Q: The target is a DHHA2 domain-containing protein from Tetrapoda: MEEFLQRAKSKLNRSKRLEKVHVVIGHKSCDLDSLISAFTYAYFLDKVSPPGVLCLPVLNIPRTEFNYFTETRFILEELNISESFHIFRDEINLHQLNNEGKLSLTLVGSNVLASEDKTLESAVVKVINPVEQGDAGFEFRESLSSLVVKEILQEAPELITEQLAHLLRGER

The starting binder is a nanobody, with both chains numbered sequentially: QVQLVESGGGLVQAGGSLRLSCAASGSSLKINIMGWYRQAPGKQRELVAAIISGVLTIYADSVKGRFTLSRDNAKNTVYLQMNSLKPEDTAVYYCNVFSNTQYWGQGTQVTVSS

Here is the predicted structure of the unmutated complex.
């Protein structure tokens, strides 16, 4: 996981001409389930996407706001996911990428973009969000990480490493 | 170096039940994932159910509420209880175990007659 995140951030910062970028954007709440799901799905996309596509997760808040998420920050450090490899919403110009026809978006934990990002709706190719439960009978709610792991287990089960299994355990 | 022993397949009428088991054995066994995939003729292998880290259980949408996956950690054995079986559940069912790499069973046939 760390190597993927480091490589993705390095390519984003050093590349003067990006061809295609697939951003996996997490929920603004920055809860652990949303973040791990976004990191895991971006990792999956990196392994299954065509050559020349840069796949990276983006935390849907400014970097300075992450200081308020003390528990989430602590758990990510315990999982060996350094904050230095994170990309925050204010560190990537998604509107410019979309205007150049280079952006694809996957939304994790939300069905919609914020009002300031409404013009990016044309770039959305996937939404990962649990369906609402409300039938007359009893139902359970599936987690975001469960939806992502189910797709990996179906499409590329060989990507489930010991490290990835450990990250998934950190959700409880 | 992991060995898998599958059992419990067979022929059953629609609406019936079967219980599959898969026992994993081998030296220094640290199992992170145990589960079942199935493959019907002319179709791709698909996930049925898996237990991750012994605490997270994943089901394919087509089997939710009908199948129950459980694990006996002392025996390194996973059980798939299949209830309310339908003809579309007819397939070869493969045990899958991830330790340091993936291990696959030989497969057991499940046939559901209408």
């Amino acid at each position: 996981m760390e190597e993927f995140l480091q490589r993705a951030k390095s390519k984003l910062n050093r590349s003067k001409r990006l061809e295609k970028v697939h951003v996996v954007i997490g929920h603004k709440s920055c809860d652990l389930d949303s973040l791990i799901s976004a990191f895991t799905y971006a990792y999956f996309l990196d392994k299954v996407s065509p050559p020349g596509v840069l796949c990276l997760p983006v935390l849907n808040i400014p970097r300075t706001e992450f200081n308020y998420f003390t528990e989430t920050r602590f758990i990510l450090e315990e999982l060996n996911i350094s904050e230095s490899f994170h990309i925050f919403r204010d560190e990537i110009n998604l509107h410019q990428l979309n205007n150049e026809g280079k952006l694809s978006l996957t939304l994790v934990g939300s069905n919609v973009l914020a009002s300031e990002d409404k013009t990016l709706e044309s770039a959305v190719v996937k939404v990962i969000n649990p369906v609402e439960q409300g039938d007359a009978g009893f139902e359970f709610r599936e987690s975001l990480s469960s939806l992502v792991v189910k797709e990996i287990l179906q499409e590329a089960p060989e990507l489930i490493t010991e490290q990835l299994a450990h990250l998934l355990r950190g959700e409880r | 170096q992991v060995q898998l022993v599958e059992s419990g397949g067979g022929l059953v009428q629609a609406g019936g039940s079967l219980r599959l088991s898969c026992a994993a054995s081998g030296s220094s066994l640290k199992i992170n994932i145990m589960g079942w995939y199935r493959q019907a003729p002319g179709k791709q292998r698909e996930l049925v159910a898996a237990i991750i880290s012994g605490v997270l259980t994943i089901y394919a949408d087509s089997v939710k509420g009908r199948f129950t996956l459980s694990r006996d950690n002392a025996k390194n054995t996973v059980y798939l209880q299949m209830n309310s079986l339908k003809p579309e559940d007819t397939a070869v069912y493969y045990c899958n175990v991830f330790s340091n790499t993936q291990y696959w069973g030989q497969g057991t046939q499940v046939t559901v007659s209408s």

How does it sit?

A: Every structure and binding outcome here comes from computation, with nothing measured. The nanobody covers a mostly helical surface. Its I52 and I58 in CDR2 rest against target S146, V149 and K150, while framework Y37 and L47 meet target L153. I33 in CDR1 and F98 in CDR3 reach the target loop at I160, and Q102 lies against target P157. Binder N32 hydrogen-bonds to target R169, and binder D61 and K64 form salt bridges with target K150 and E142, respectively.

Q: What do V55G in CDR2 and Q102L in CDR3 do?

A: Predicted affinity is essentially unchanged. Position 55 has no steady target contact as valine or glycine, and L102 only grazes target P157, where glutamine rested. That contact appears to matter little. The start remains the working design.

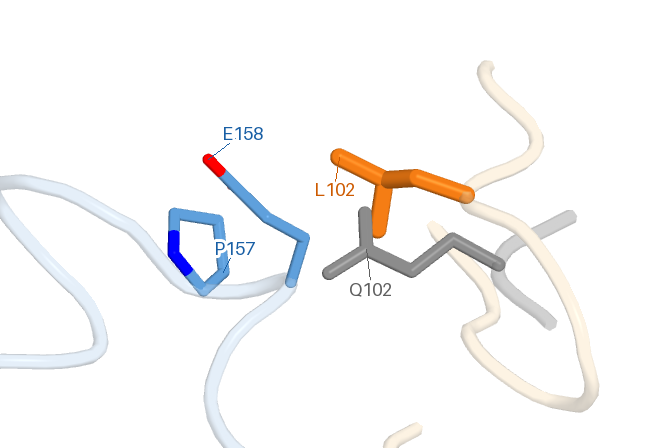
Q102L beside target P157 and E158, with the old side chain gray, the new one orange and target residues blue. These views use one predicted model apiece and draw its polar contacts as dashes; some don't hold up in repeat predictions, and the text doesn't count them.

Q: What about N32Y in CDR1 with S53T in CDR2?

A: Binding is predicted to stay about level. Y32 gives up asparagine's hydrogen bond to target R169 for one to E162, and lies against both residues. T53, like serine, merely brushes R169, and binder I58 loses target S146. Gains and losses may cancel, and neither substitution is kept.

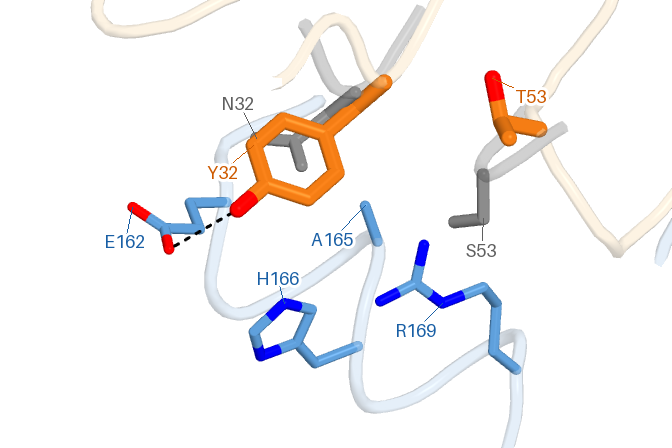
N32Y and S53T with target E162, A165, H166 and R169.

Q: And I52L, S53G and Y59R in CDR2, together with F98W?

A: This design is expected to be a weaker binder and is set aside. I52 had contacted target V149, and F98 target I160 and T161, while S53 and Y59 were peripheral. The variant cannot be placed reliably on the target, so its contacts offer no explanation.

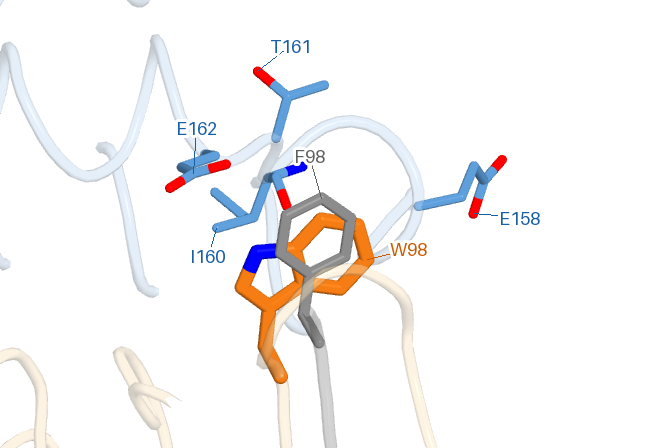
F98W with target E158, I160, T161 and E162.

Q: What happens with I52S alone?

A: Predicted affinity falls sharply, so isoleucine stays. It sat against target V149, and with serine no trustworthy complex emerges. A small polar side chain probably leaves this hydrophobic patch poorly covered.

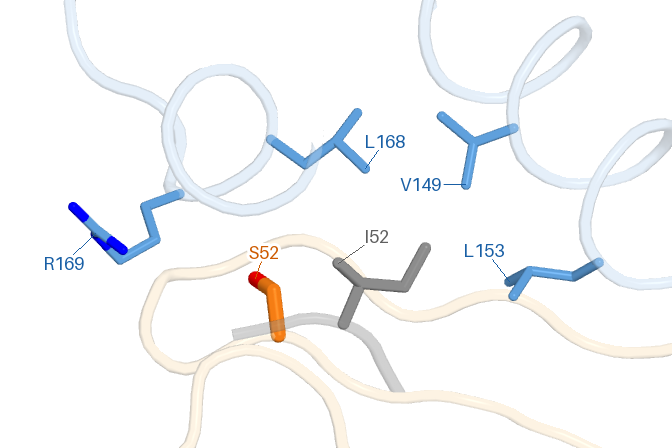
I52S with target V149, L153, L168 and R169.

Q: And F98W by itself?

A: It is predicted to impair binding and is dropped. Phenylalanine lay against target I160 and T161, whereas tryptophan contacts E158 instead. The larger ring system may fit poorly against that loop.

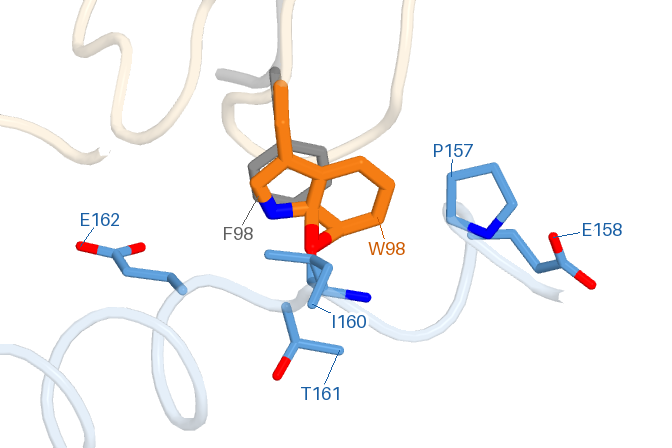
F98W with target P157, E158, I160, T161 and E162.

Q: How do S53D and L56M, both in CDR2, fare?

A: The pair is predicted to improve binding, giving a new working design. L56 only skimmed target S146, but the longer, flexible methionine lies along S145, S146 and V149. D53 makes a backbone hydrogen bond with target R169, which serine hardly reached, and its negative charge may suit that arginine. Either substitution, or both, could be responsible.

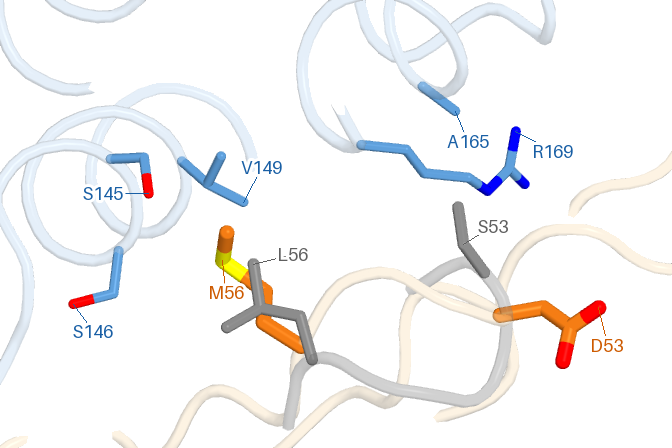
L56M and S53D with target S145, S146, V149, A165 and R169.

Q: What follows from N32A with V55K?

A: Predicted affinity falls, and both are discarded. In the working design, N32 hydrogen-bonds to target E162, and V55 now rests against target L168 and R169. Alanine cannot make that side-chain bond, and lysine finds no steady partner, perhaps because its charge is unwelcome near R169. The D53 hydrogen bond also goes, as does M56's hold on target S145 and V149.

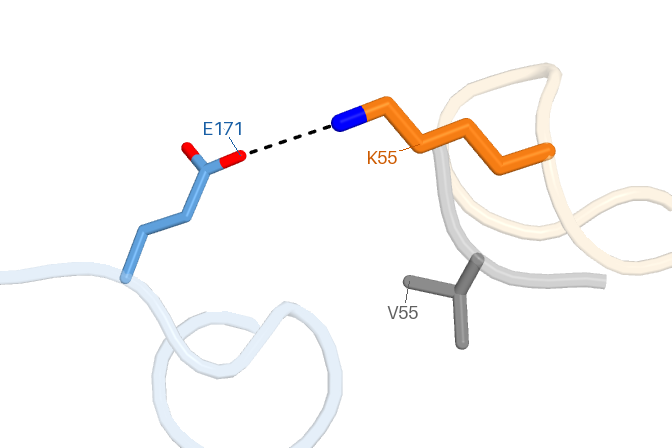
V55K with target E171, the old binder laid onto the new pose.

Q: What does I33T in CDR1 do?

A: It is expected to give a stronger binder, and it joins the working design. Isoleucine pressed against target I160, while threonine only lightly touches I160 and L153. Meanwhile binder F98 regains contact with I160. The smaller residue may let its neighbors settle, though the contacts do not clearly explain the gain.

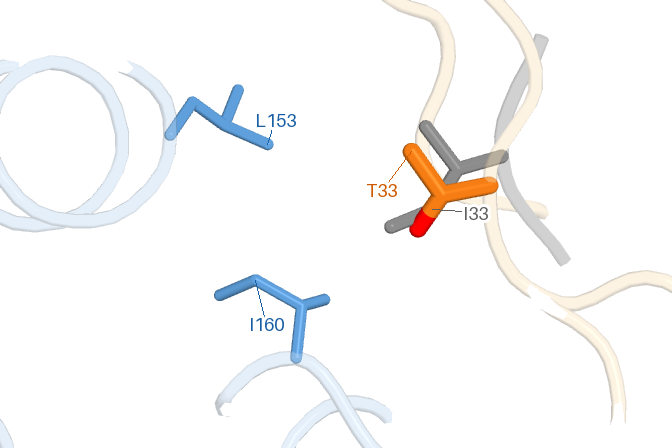
I33T with target L153 and I160.

Q: Suppose CDR2 takes I52T, D53E, G54Y and M56T together?

A: The design is expected to be a much weaker binder and is not kept. E53 forms a salt bridge with target R169, and Y54 reaches target V149, A165, L168 and R169. But T52 loses isoleucine's contacts with V149 and I160, and T56 retains only a faint touch on S146. The new contacts seemingly cannot replace those hydrophobic ones, though no substitution is isolated.

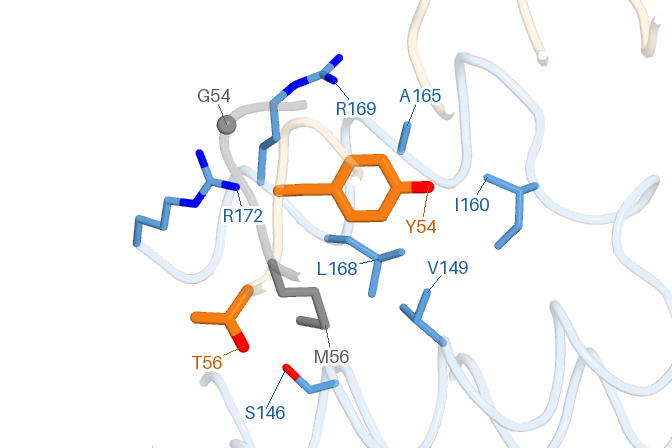
G54Y and M56T with target S146, V149, I160, A165, L168, R169 and R172, the old binder laid onto the new pose.

Q: How about M56F with Y59G?

A: Together they are predicted to impair binding, so the working design stands. F56 meets the same target residues as methionine, and position 59 is marginal to target K150 either way. Nearby, binder V55 loses target A165 and I58 loses S146. A rigid ring or a floppier glycine backbone could be disturbing CDR2.

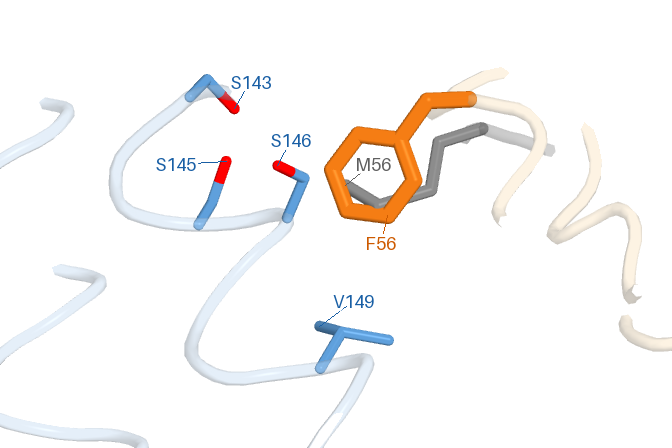
M56F with target S143, S145, S146 and V149.

Q: And N32T, M56E, I58F and Q102G, spread across the CDRs?

A: Predicted affinity drops steeply, and none is retained. There is no dependable pose to inspect. N32 had contacted target E162 and Q102 target P157, while M56 and I58 covered the helix from S145 to L153. Charge at 56 or bulk at 58 might disrupt that cover, but the cause is unresolved.

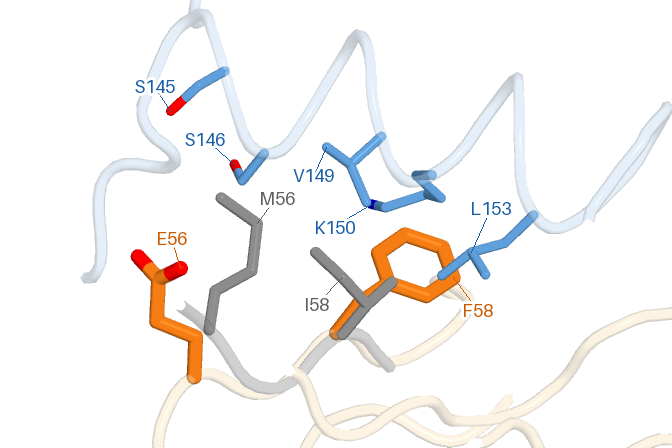
I58F and M56E with target S145, S146, V149, K150 and L153, the variant laid onto the earlier design's pose.

Q: What comes of N32L, I58V, F98N and Q102P?

A: Predicted affinity rises, and this becomes the working design. L32 spreads across target I160, T161, E162 and A165, where asparagine met only E162. N98 replaces phenylalanine's packing with hydrogen bonding to the backbone of target P157 and I160, and P102 sits against E158 instead of P157. The shorter V58 keeps target S146 and K150 but releases V149 and L153, while binder L47 and Y59 gain contact with K150. Credit belongs to the set as a whole.

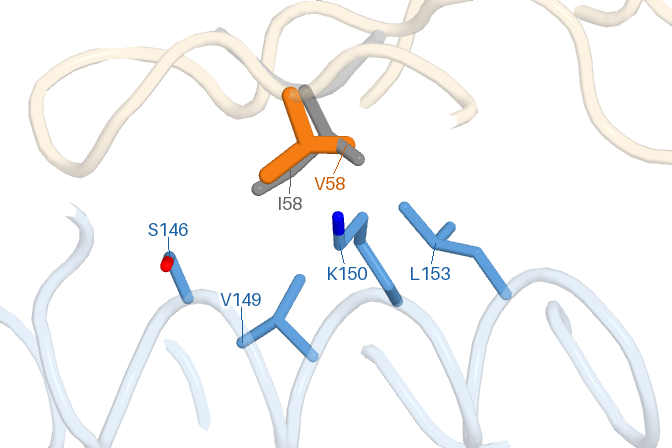
I58V with target S146, V149, K150 and L153.

Q: What about I52L with N98R?

A: The design is expected to bind about as well as the working design, which stays. Leucine preserves isoleucine's contact with target I160. R98 trades the backbone hydrogen bonding for contact with target P157 and E158, and binder P102 loses E158. This suggests that position 52 can accept a similar hydrophobe and that asparagine is not essential at 98.

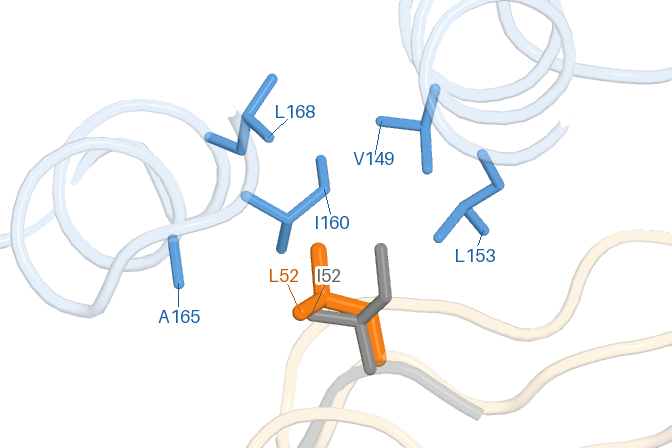
I52L with target V149, L153, I160, A165 and L168.

Q: How does CDR2 respond to I52S, M56N, V58Q and Y59Q?

A: They are predicted to impair binding severely and are left behind. The original residues contacted target I160, S145, S146, V149 and K150, and the more polar variant yields no credible placement. I52S was already damaging alone, so the others' share is unknown.

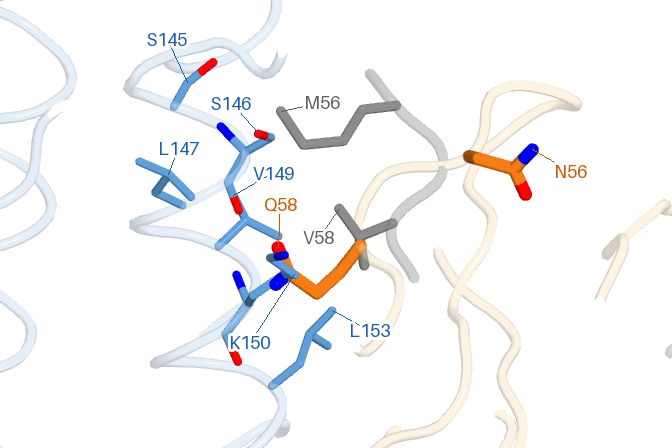
V58Q and M56N with target S145, S146, L147, V149, K150 and L153, the variant laid onto the earlier design's pose.

Q: And G54N in CDR2?

A: Predicted affinity hardly moves, and glycine stays. N54 adds a backbone hydrogen bond with target R169, which glycine only skirted. The bond may gain little over hydrogen bonding to water.

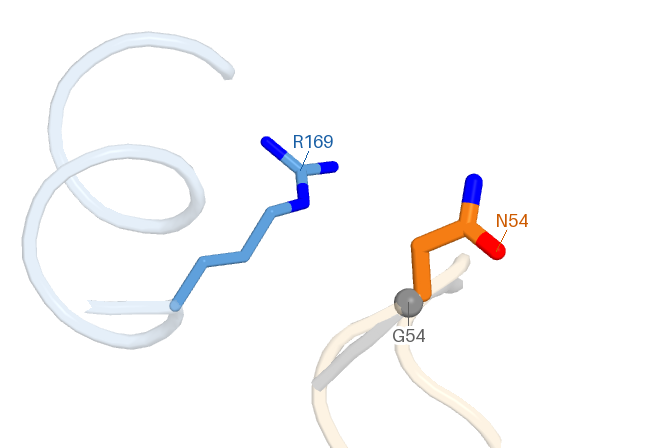
G54N with target R169.

Q: Which design is best overall?

A: The one carrying N32L, I33T, S53D, L56M, I58V, F98N and Q102P. It is expected to be a far stronger binder than the start, with a confidently modelled interface. Its sequence is: QVQLVESGGGLVQAGGSLRLSCAASGSSLKILTMGWYRQAPGKQRELVAAIIDGVMTVYADSVKGRFTLSRDNAKNTVYLQMNSLKPEDTAVYYCNVNSNTPYWGQGTQVTVSS

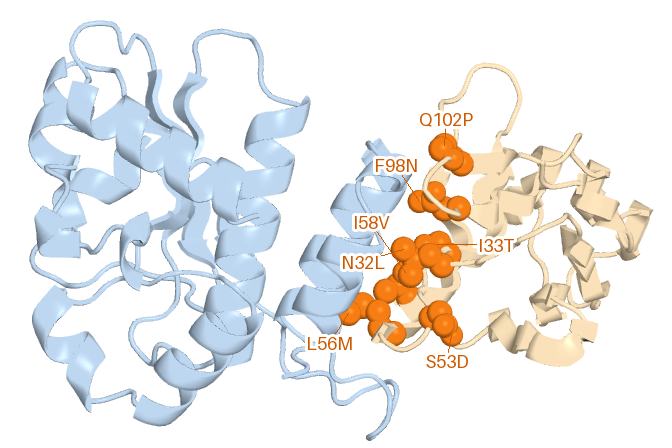
The final complex, with the target pale blue, the binder pale orange and side chains that differ from the start as orange spheres.

Q: What does this target want from a binder?

A: The predictions favor hydrophobic cover from CDR2: isoleucine, or possibly leucine, at 52 against target I160, methionine at 56 along S145, S146 and V149, and a modest aliphatic residue at 58 beside K150. Binder V55 and D53 attend to the helix around target R169. The unchanged framework contributes Y37 and L47 at target L153, and the salt bridges from D61 and K64.

Around the target's I160 loop, the predictions favor threonine over isoleucine at binder position 33. They also favor leucine at 32, asparagine at 98 and proline at 102, though only as part of a combination.

The clearest things to avoid are serine at 52 and tryptophan at 98, each predicted to impair binding alone. Polar or charged residues at 56, lysine at 55 and aromatic rings at 56 or 58 are also suspect, but appear only alongside other substitutions. Extra polar contacts with target R169 are not expected to make up for lost hydrophobic cover.